Q: The target is the large ribosomal subunit protein uL24 from an unclassified Planctomycetota bacterium, and the binder is a nanobody.

Target sequence: MKFKRGDKVVVIAGNNKGANGEILLVDRENGRVIVDGVNLRWKHRKSTDPQNPKGERVQEACSVHASNVMLLDPSTGKGTRKRPSSEG

Starting design: QWQLVESGGGLVQAGGSLRLSCTASGFTSSEYLTGWYRQTAGNEREWVAFITSKGVIVYADSVKGRFTISRDNAKNTVYLQMNSLKPEDTAVYYCAAASYSSGDDFDYWGQGTPVTVSS

Backbone model:
Amino acid sequence: MKFKRGDKVVVIAGNNKGANGEILLVDRENGRVIVDGVNLRWKHRKSTDPQNPKGERVQEACSVHASNVMLLDPSTGKGTRKRPSSEG
Amino acid sequence: QWQLVESGGGLVQAGGSLRLSCTASGFTSSEYLTGWYRQTAGNEREWVAFITSKGVIVYADSVKGRFTISRDNAKNTVYLQMNSLKPEDTAVYYCAAASYSSGDDFDYWGQGTPVTVSS
Repeated sequence: MKFKRGDKVVVIAGNNKGANGEILLVDRENGRVIVDGVNLRWKHRKSTDPQNPKGERVQEACSVHASNVMLLDPSTGKGTRKRPSSEG
Repeated sequence: QWQLVESGGGLVQAGGSLRLSCTASGFTSSEYLTGWYRQTAGNEREWVAFITSKGVIVYADSVKGRFTISRDNAKNTVYLQMNSLKPEDTAVYYCAAASYSSGDDFDYWGQGTPVTVSS
């Protein structure tokens, strides 16, 4: 199944198992997806702008392998292999 | 009416830096998933870096550690700071914005700004 931005998914395997969220981006070339709220990491970002030299803390989302997610069934809150028609 | 306008592209030596800008008009880009795609000749566009309405940042693996996306909400502008540039970064860079709930392709695209990294 091909995922698209906006799909609600749950992580079914790996370190993020059980997390759910909405697909933000699909990396089809590498078979990975970015899921909102999943695999988030805080990073300290050094400034590269001489007019704004202080760093800042930003939150980055890391991709998860598409084989580790399933579409979320909104009625059960669990993964499903069938695309729910009401979600489009 | 709704526009994204890129600037900052050009020719640069490998190892050099460029800063791209994308200014939105007609809508508030910080309410959208906003960022950058790039396209080399004969290939599909590939996403590069994006920032969400909540400030969460996403980078393609090929640019992590070298590129930095940022946003200036007062100027309705998204920036891409590109450091340690390589010849394989040569592409036309497109600014793009999309709503989160539609599941559609990106709603808004800029005209593209060419970047050439010479060896």

How does this design sit on the target?

A: All structures and binding changes here are computed, not measured. With each chain numbered sequentially, the binder's CDR2 pairs backbone to backbone with the target strand carrying Gln59 and Ala61. The binder's Trp47, Phe50, Val58 and Phe106 gather around target Leu25, while the CDR3 backbone hydrogen-bonds to target Arg5.

Q: The first step is S101R with F106V, both in CDR3. Ser101 has no lasting contact, and Phe106 rests on target Leu25. Does the pair strengthen the binder's hold?

A: No, predicted binding stays roughly where it was, so the start remains the running best. Arg101 finds no partner, and Val106 only grazes target Arg5. The ring's contact with Leu25 seems dispensable.

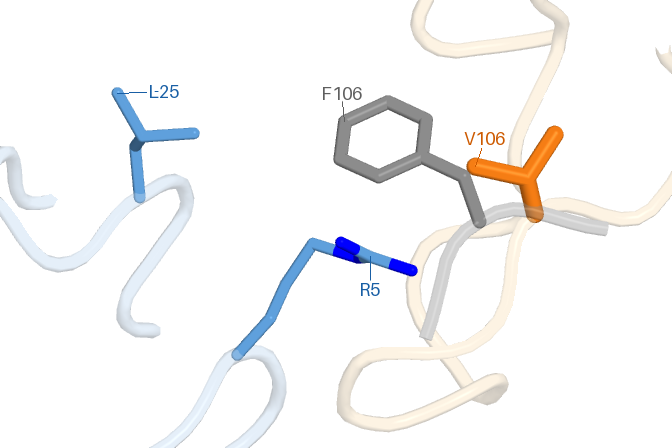
F106V is shown near target Arg5 and Leu25, with the old side chain gray, the new one orange and target residues blue. These views use one predicted model apiece and draw its polar contacts as dashes; the discussion ignores those that don't recur across predictions.

Q: Asp104 in CDR3 just brushes target Arg5. Does D104Y make this a weaker binder?

A: Not weaker, just equivalent in the prediction, and it is not kept. Tyr104 lies against target Lys4, and binder Gly103 gains a backbone hydrogen bond with Arg5, but these contacts apparently add little.

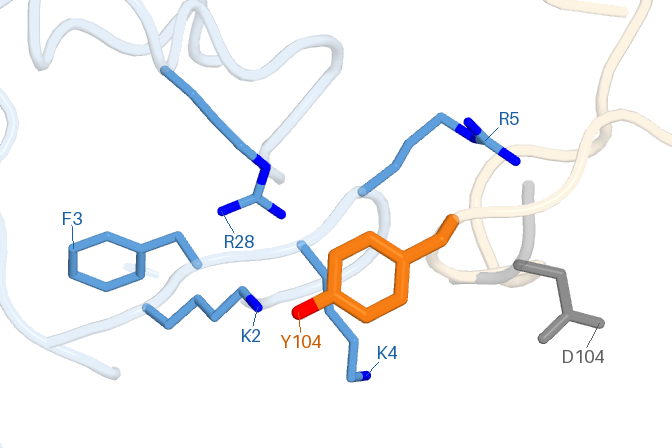
D104Y is shown with target Lys2, Phe3, Lys4, Arg5 and Arg28.

Q: In CDR2, Gly55 grazes target Gln59, and Ile57 lies against target Val58 and Glu60 while making the backbone pairing. Do G55L and I57M reduce affinity?

A: No, they leave predicted affinity as is, and neither carries forward. Leu55 still only grazes Gln59. Met57 loses Glu60 but keeps Val58 and the pairing, so one sizeable nonpolar side chain seems to stand in for another.

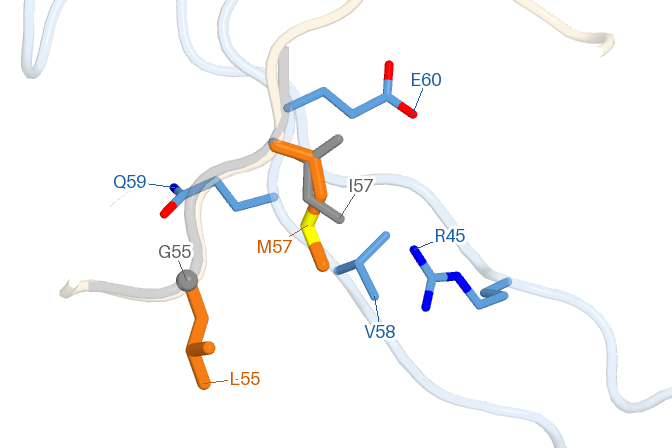
I57M and G55L are shown with target Arg45, Val58, Gln59 and Glu60.

Q: The backbone of Ser99 in CDR3 hydrogen-bonds to target Arg5. In what direction, if any, would S99E move binding?

A: Modelled binding stays put, as does the running best. Glu99 loses that bond and only skims Arg5. Despite their opposite charges, no salt bridge appears.

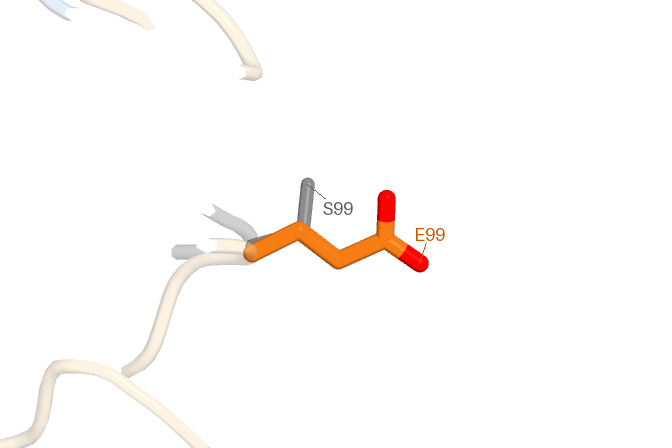
S99E is shown with no target residue near enough to draw.

Q: In CDR2, Phe50 rests on target Leu25 and Tyr59 on target Glu60. Does F50W with Y59I strengthen the hold?

A: No, predicted binding gets weaker, and both are dropped. The binder cannot be placed reliably, so its new contacts are unknown. Tryptophan may crowd Leu25, or isoleucine may poorly replace the tyrosine ring, but the effects cannot be separated.

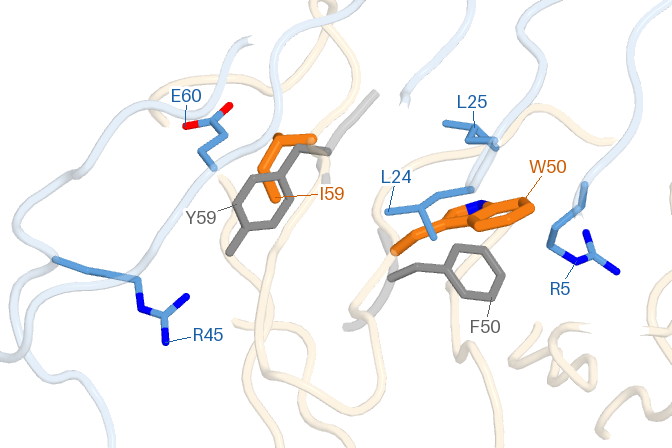
F50W and Y59I are shown with target Arg5, Leu24, Leu25, Arg45 and Glu60.

Q: Back to binder Ile57, which touches target Val58 and Glu60. Does I57F make a weaker binder?

A: Not weaker; it is predicted to be stronger, in fact, and becomes the running best. Phe57 keeps the backbone pairing and lies against target Val58 and Arg45, while Leu33 in CDR1 now meets target Leu24. The broad ring probably covers more of the nonpolar surface beside the paired strands.

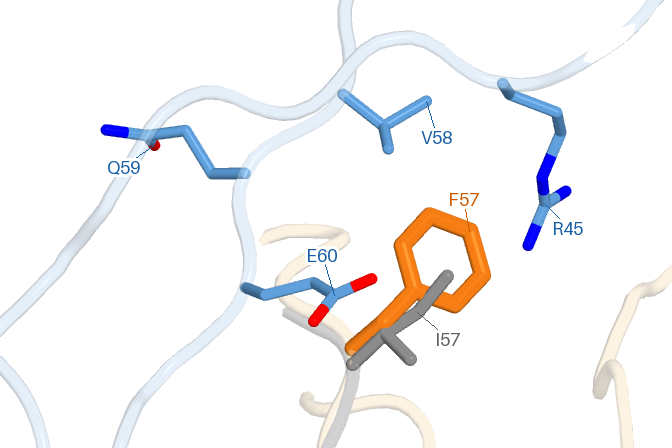
I57F is shown with target Arg45, Val58, Gln59 and Glu60.

Q: The binder's own Val58, in CDR2, sits against target Leu25 and Ile34, and Asp107 in CDR3 brushes target Arg5. Do V58K and D107E reduce affinity?

A: Yes, they sharply reduce predicted affinity and are discarded. No dependable arrangement of the complex emerges. Burying a charged lysine against two hydrophobic residues is the likelier cause, though neither mutation is seen alone.

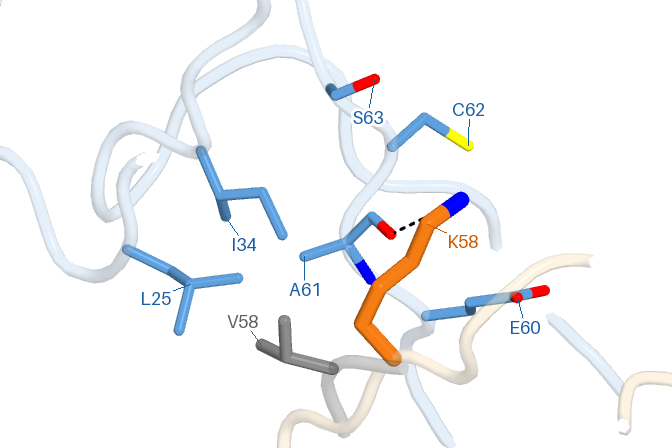
V58K is shown with target Leu25, Ile34 and Glu60 through Ser63.

Q: Take that same Val58, on target Leu25 and Ile34, and Ser101, which has no stable partner. Which way, if any, would V58I with S101H move binding?

A: Upward, by the prediction, and both join I57F in the running best. Ile58 touches the same two residues, and His101 makes no lasting contact. An extra carbon plausibly fills the hydrophobic patch better, but the gain belongs to the pair.

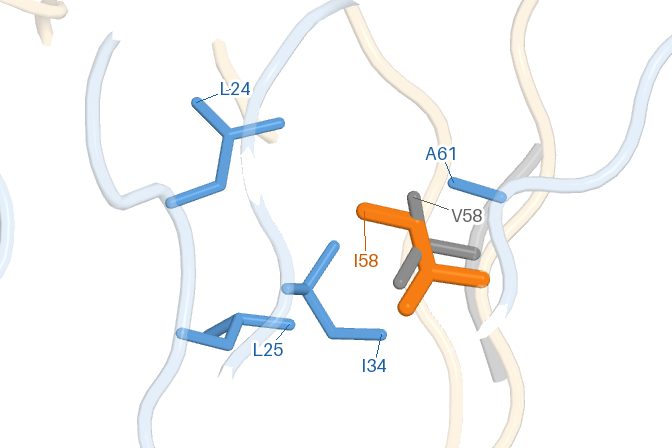
V58I is shown with target Leu24, Leu25, Ile34 and Ala61.

Q: Phe57 lies on target Arg45 and Val58, and the backbone of Asp105 in CDR3 bonds to target Arg5. Does F57L with D105Y strengthen the hold?

A: No, computed binding stays about level, and neither is kept. Leu57 loses Arg45 but retains Val58 and the pairing, and Tyr105 keeps the backbone bond, which needs no particular side chain. Binder Ser102 gains a hydrogen bond to Arg5, and binder Asp104 a salt bridge to target Arg28, without net benefit.

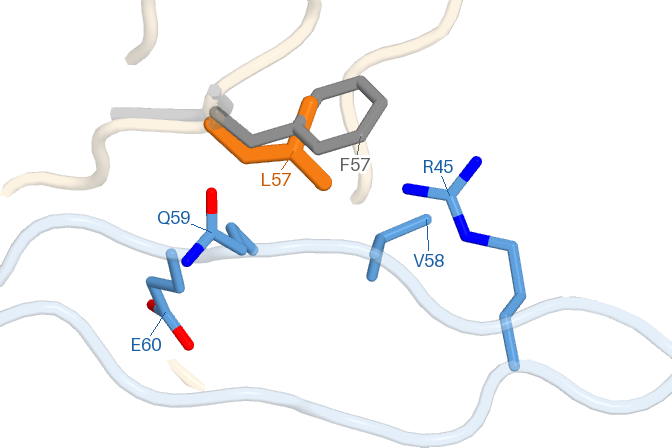
F57L is shown with target Arg45, Val58, Gln59 and Glu60.

Q: Does F57L alone, removing the ring from target Arg45 and Val58, make a weaker binder?

A: Not weaker, just equivalent as modelled, so Phe57 stays. Leu57 again holds Val58 and the pairing, and binder His101 gains a hydrogen bond to target Glu22. Neither the ring nor its Arg45 contact appears essential in this design.

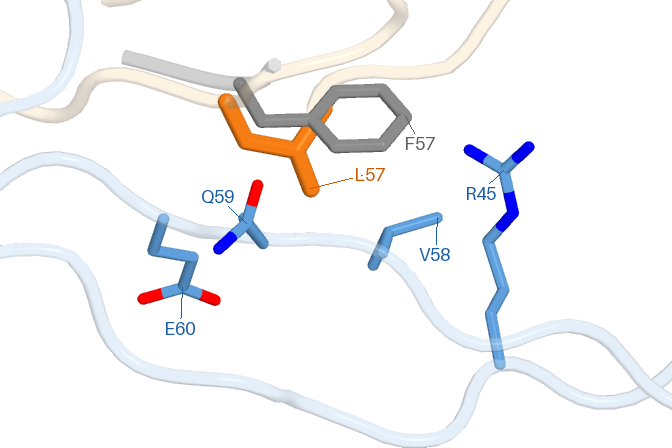
The single mutation F57L is shown with target Arg45, Val58, Gln59 and Glu60.

Q: With Phe57 still on Arg45 and Val58, and Tyr100 of CDR3 on target Leu24, do F57A and Y100K reduce affinity?

A: Yes, they reduce predicted affinity, and the running best stands. Ala57 keeps only the backbone pairing, and Lys100 leaves Leu24 to skim target Arg5, Gly6 and Glu22. Framework Trp47 also loses its contact with target Ile34 and its hydrogen bond to the backbone of target Val26. Lost nonpolar packing at either mutated site could be responsible.

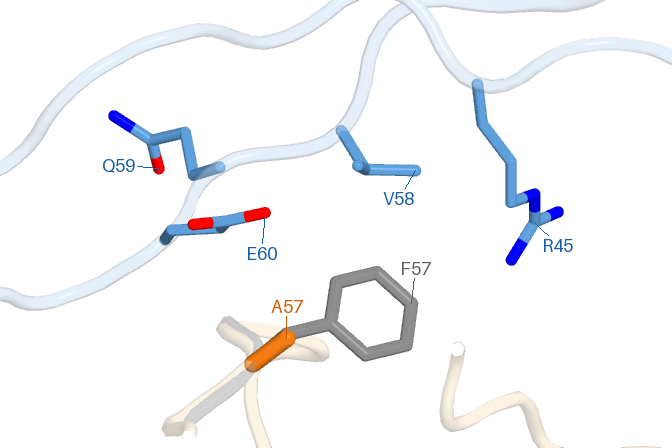
F57A is shown with target Arg45, Val58, Gln59 and Glu60.

Q: In the running best, Ser99 only grazes target Arg5. In what direction would S99R move binding?

A: Upward in the prediction, so S99R is carried forward. The backbones of binder Arg99 and Asp104 bond to Arg5, and His101 bonds to target Glu22 through both backbone and side chain. Since the arginine's contact is through its backbone, it may help by settling the shape of CDR3 rather than by charge attraction.

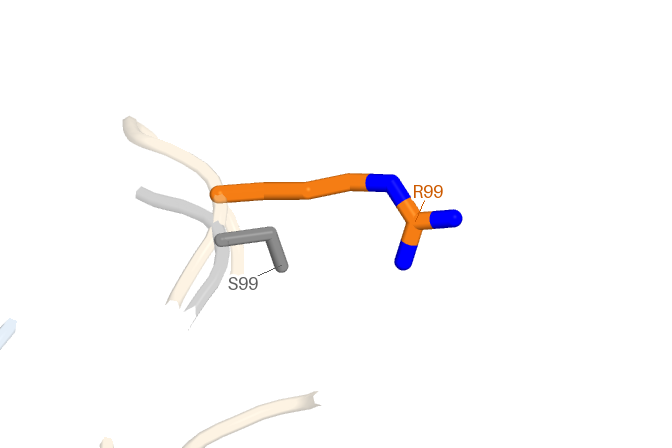
S99R is shown with no target residue near enough to draw.

Q: Thr52 in CDR2 lightly touches target Leu24. Does T52V strengthen the hold?

A: No, predicted binding gets far weaker, and Thr52 stays. Val52 presses on Leu24, and binder Gly55, Ile58 and His101 gain contacts with target Gln59, Ala61 and Glu22, respectively. Meanwhile binder Leu33 leaves Leu24, Trp47 loses its bond to target Val26, and Val56 leaves target Glu60. This exchange does not readily explain so large a drop. Valine is about threonine's size, so perhaps the missing hydroxyl helps shape CDR2.

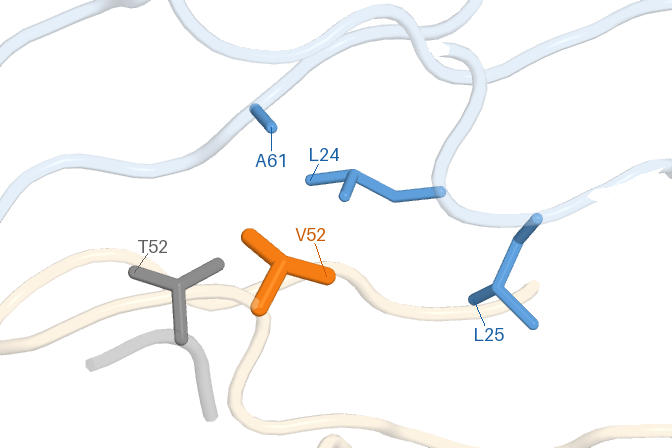
T52V is shown with target Leu24, Leu25 and Ala61.

Q: Asp104 now rests on target Lys4 and bonds to target Arg5 through both backbone and side chain. Does D104Q make a weaker binder?

A: Not weaker, just equivalent by prediction, and it is not adopted. Gln104 lies against Lys4 and Arg5 and keeps the bond from its own backbone. The aspartate's side-chain bond seems replaceable.

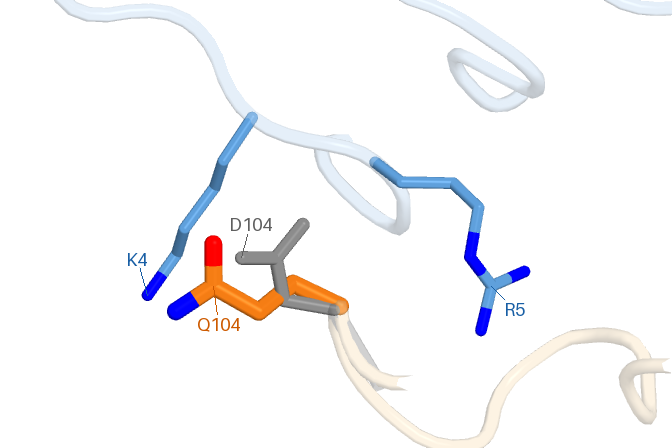
D104Q is shown with target Lys4 and Arg5.

Q: Ser102 in CDR3 scarcely reaches target Arg5. Does S102R reduce affinity?

A: No, expected affinity is about the same, and Ser102 stays. Arg102 finds no stable partner and probably faces solvent, while binder Asp104 gains a backbone-to-backbone bond with Arg5.

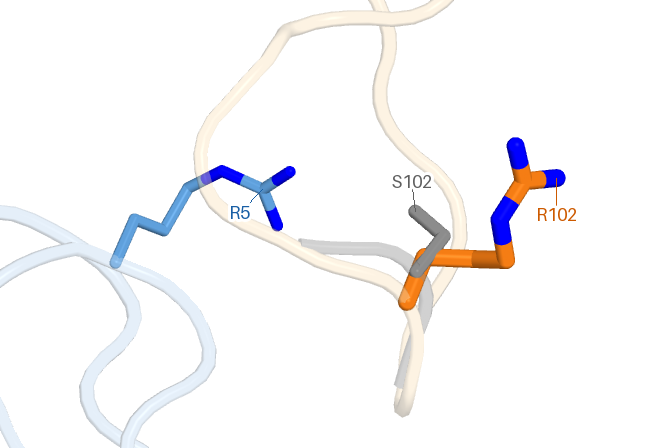
S102R is shown with target Arg5.

Q: Which way would F57S move binding, given that Phe57 covers target Arg45 and Val58?

A: Downward, as computed, so Phe57 is retained. Ser57 preserves the backbone pairing but loses both side-chain contacts. This lone mutation suggests that the pairing works best with a sizeable nonpolar side chain over target Val58.

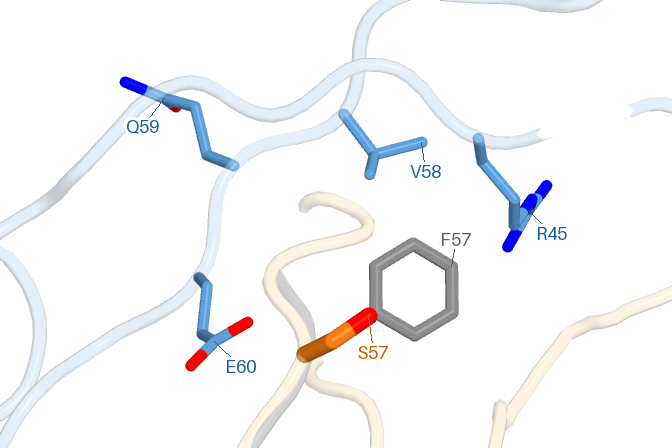
F57S is shown with target Arg45, Val58, Gln59 and Glu60.

Q: Returning to Asp104, which lies on target Lys4 and bonds to Arg5, does D104T strengthen the hold?

A: No, predicted binding stays roughly where it was, and Asp104 remains. Thr104 makes the same kinds of contact, its hydroxyl presumably standing in for the carboxylate. Negative charge seems unnecessary here.

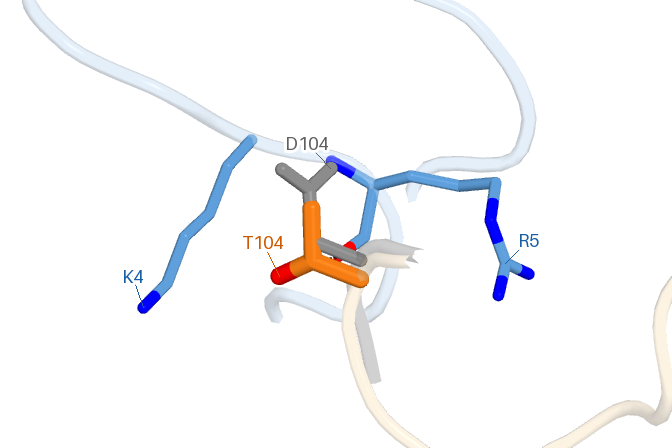
D104T is shown with target Lys4 and Arg5.

Q: Which design ranks best overall?

A: The one carrying I57F, V58I, S99R and S101H. It is predicted to bind far better than the start, with a confidently modelled interface.

Its sequence: QWQLVESGGGLVQAGGSLRLSCTASGFTSSEYLTGWYRQTAGNEREWVAFITSKGVFIYADSVKGRFTISRDNAKNTVYLQMNSLKPEDTAVYYCAAARYHSGDDFDYWGQGTPVTVSS

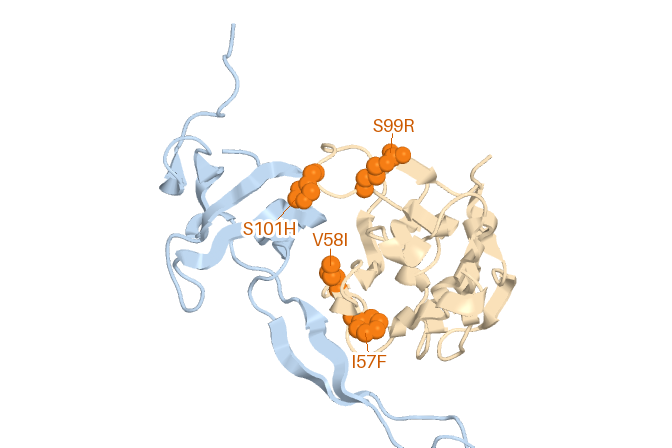
The whole final complex is shown with the target pale blue, the binder pale orange and side chains that differ from the start as orange spheres.

Q: What does this target want from a binder?

A: The predictions favor nonpolar cover for the target's Leu24, Leu25 and Ile34. Binder Trp47, Phe50 and Ile58 surround Leu25, with Trp47 and Ile58 also reaching Ile34, while Leu33 and Tyr100 cover Leu24. They also favor CDR2 backbone pairing with target Gln59 and Ala61, supported by a large hydrophobic side chain at binder position 57. Phenylalanine ranks above isoleucine there, and leucine does about as well as phenylalanine.

CDR3 holds target Arg5 mostly through its backbone, with arginine favored at 99 and His101 reaching target Glu22. The substitutions at binder positions 102 and 104 to 106 make little difference.

The predictions argue against shrinking position 57 to serine and, strongly, against valine in place of Thr52. They also disfavor V58K with D107E by a wide margin, along with F50W with Y59I and F57A with Y100K, although blame within each pair is unresolved.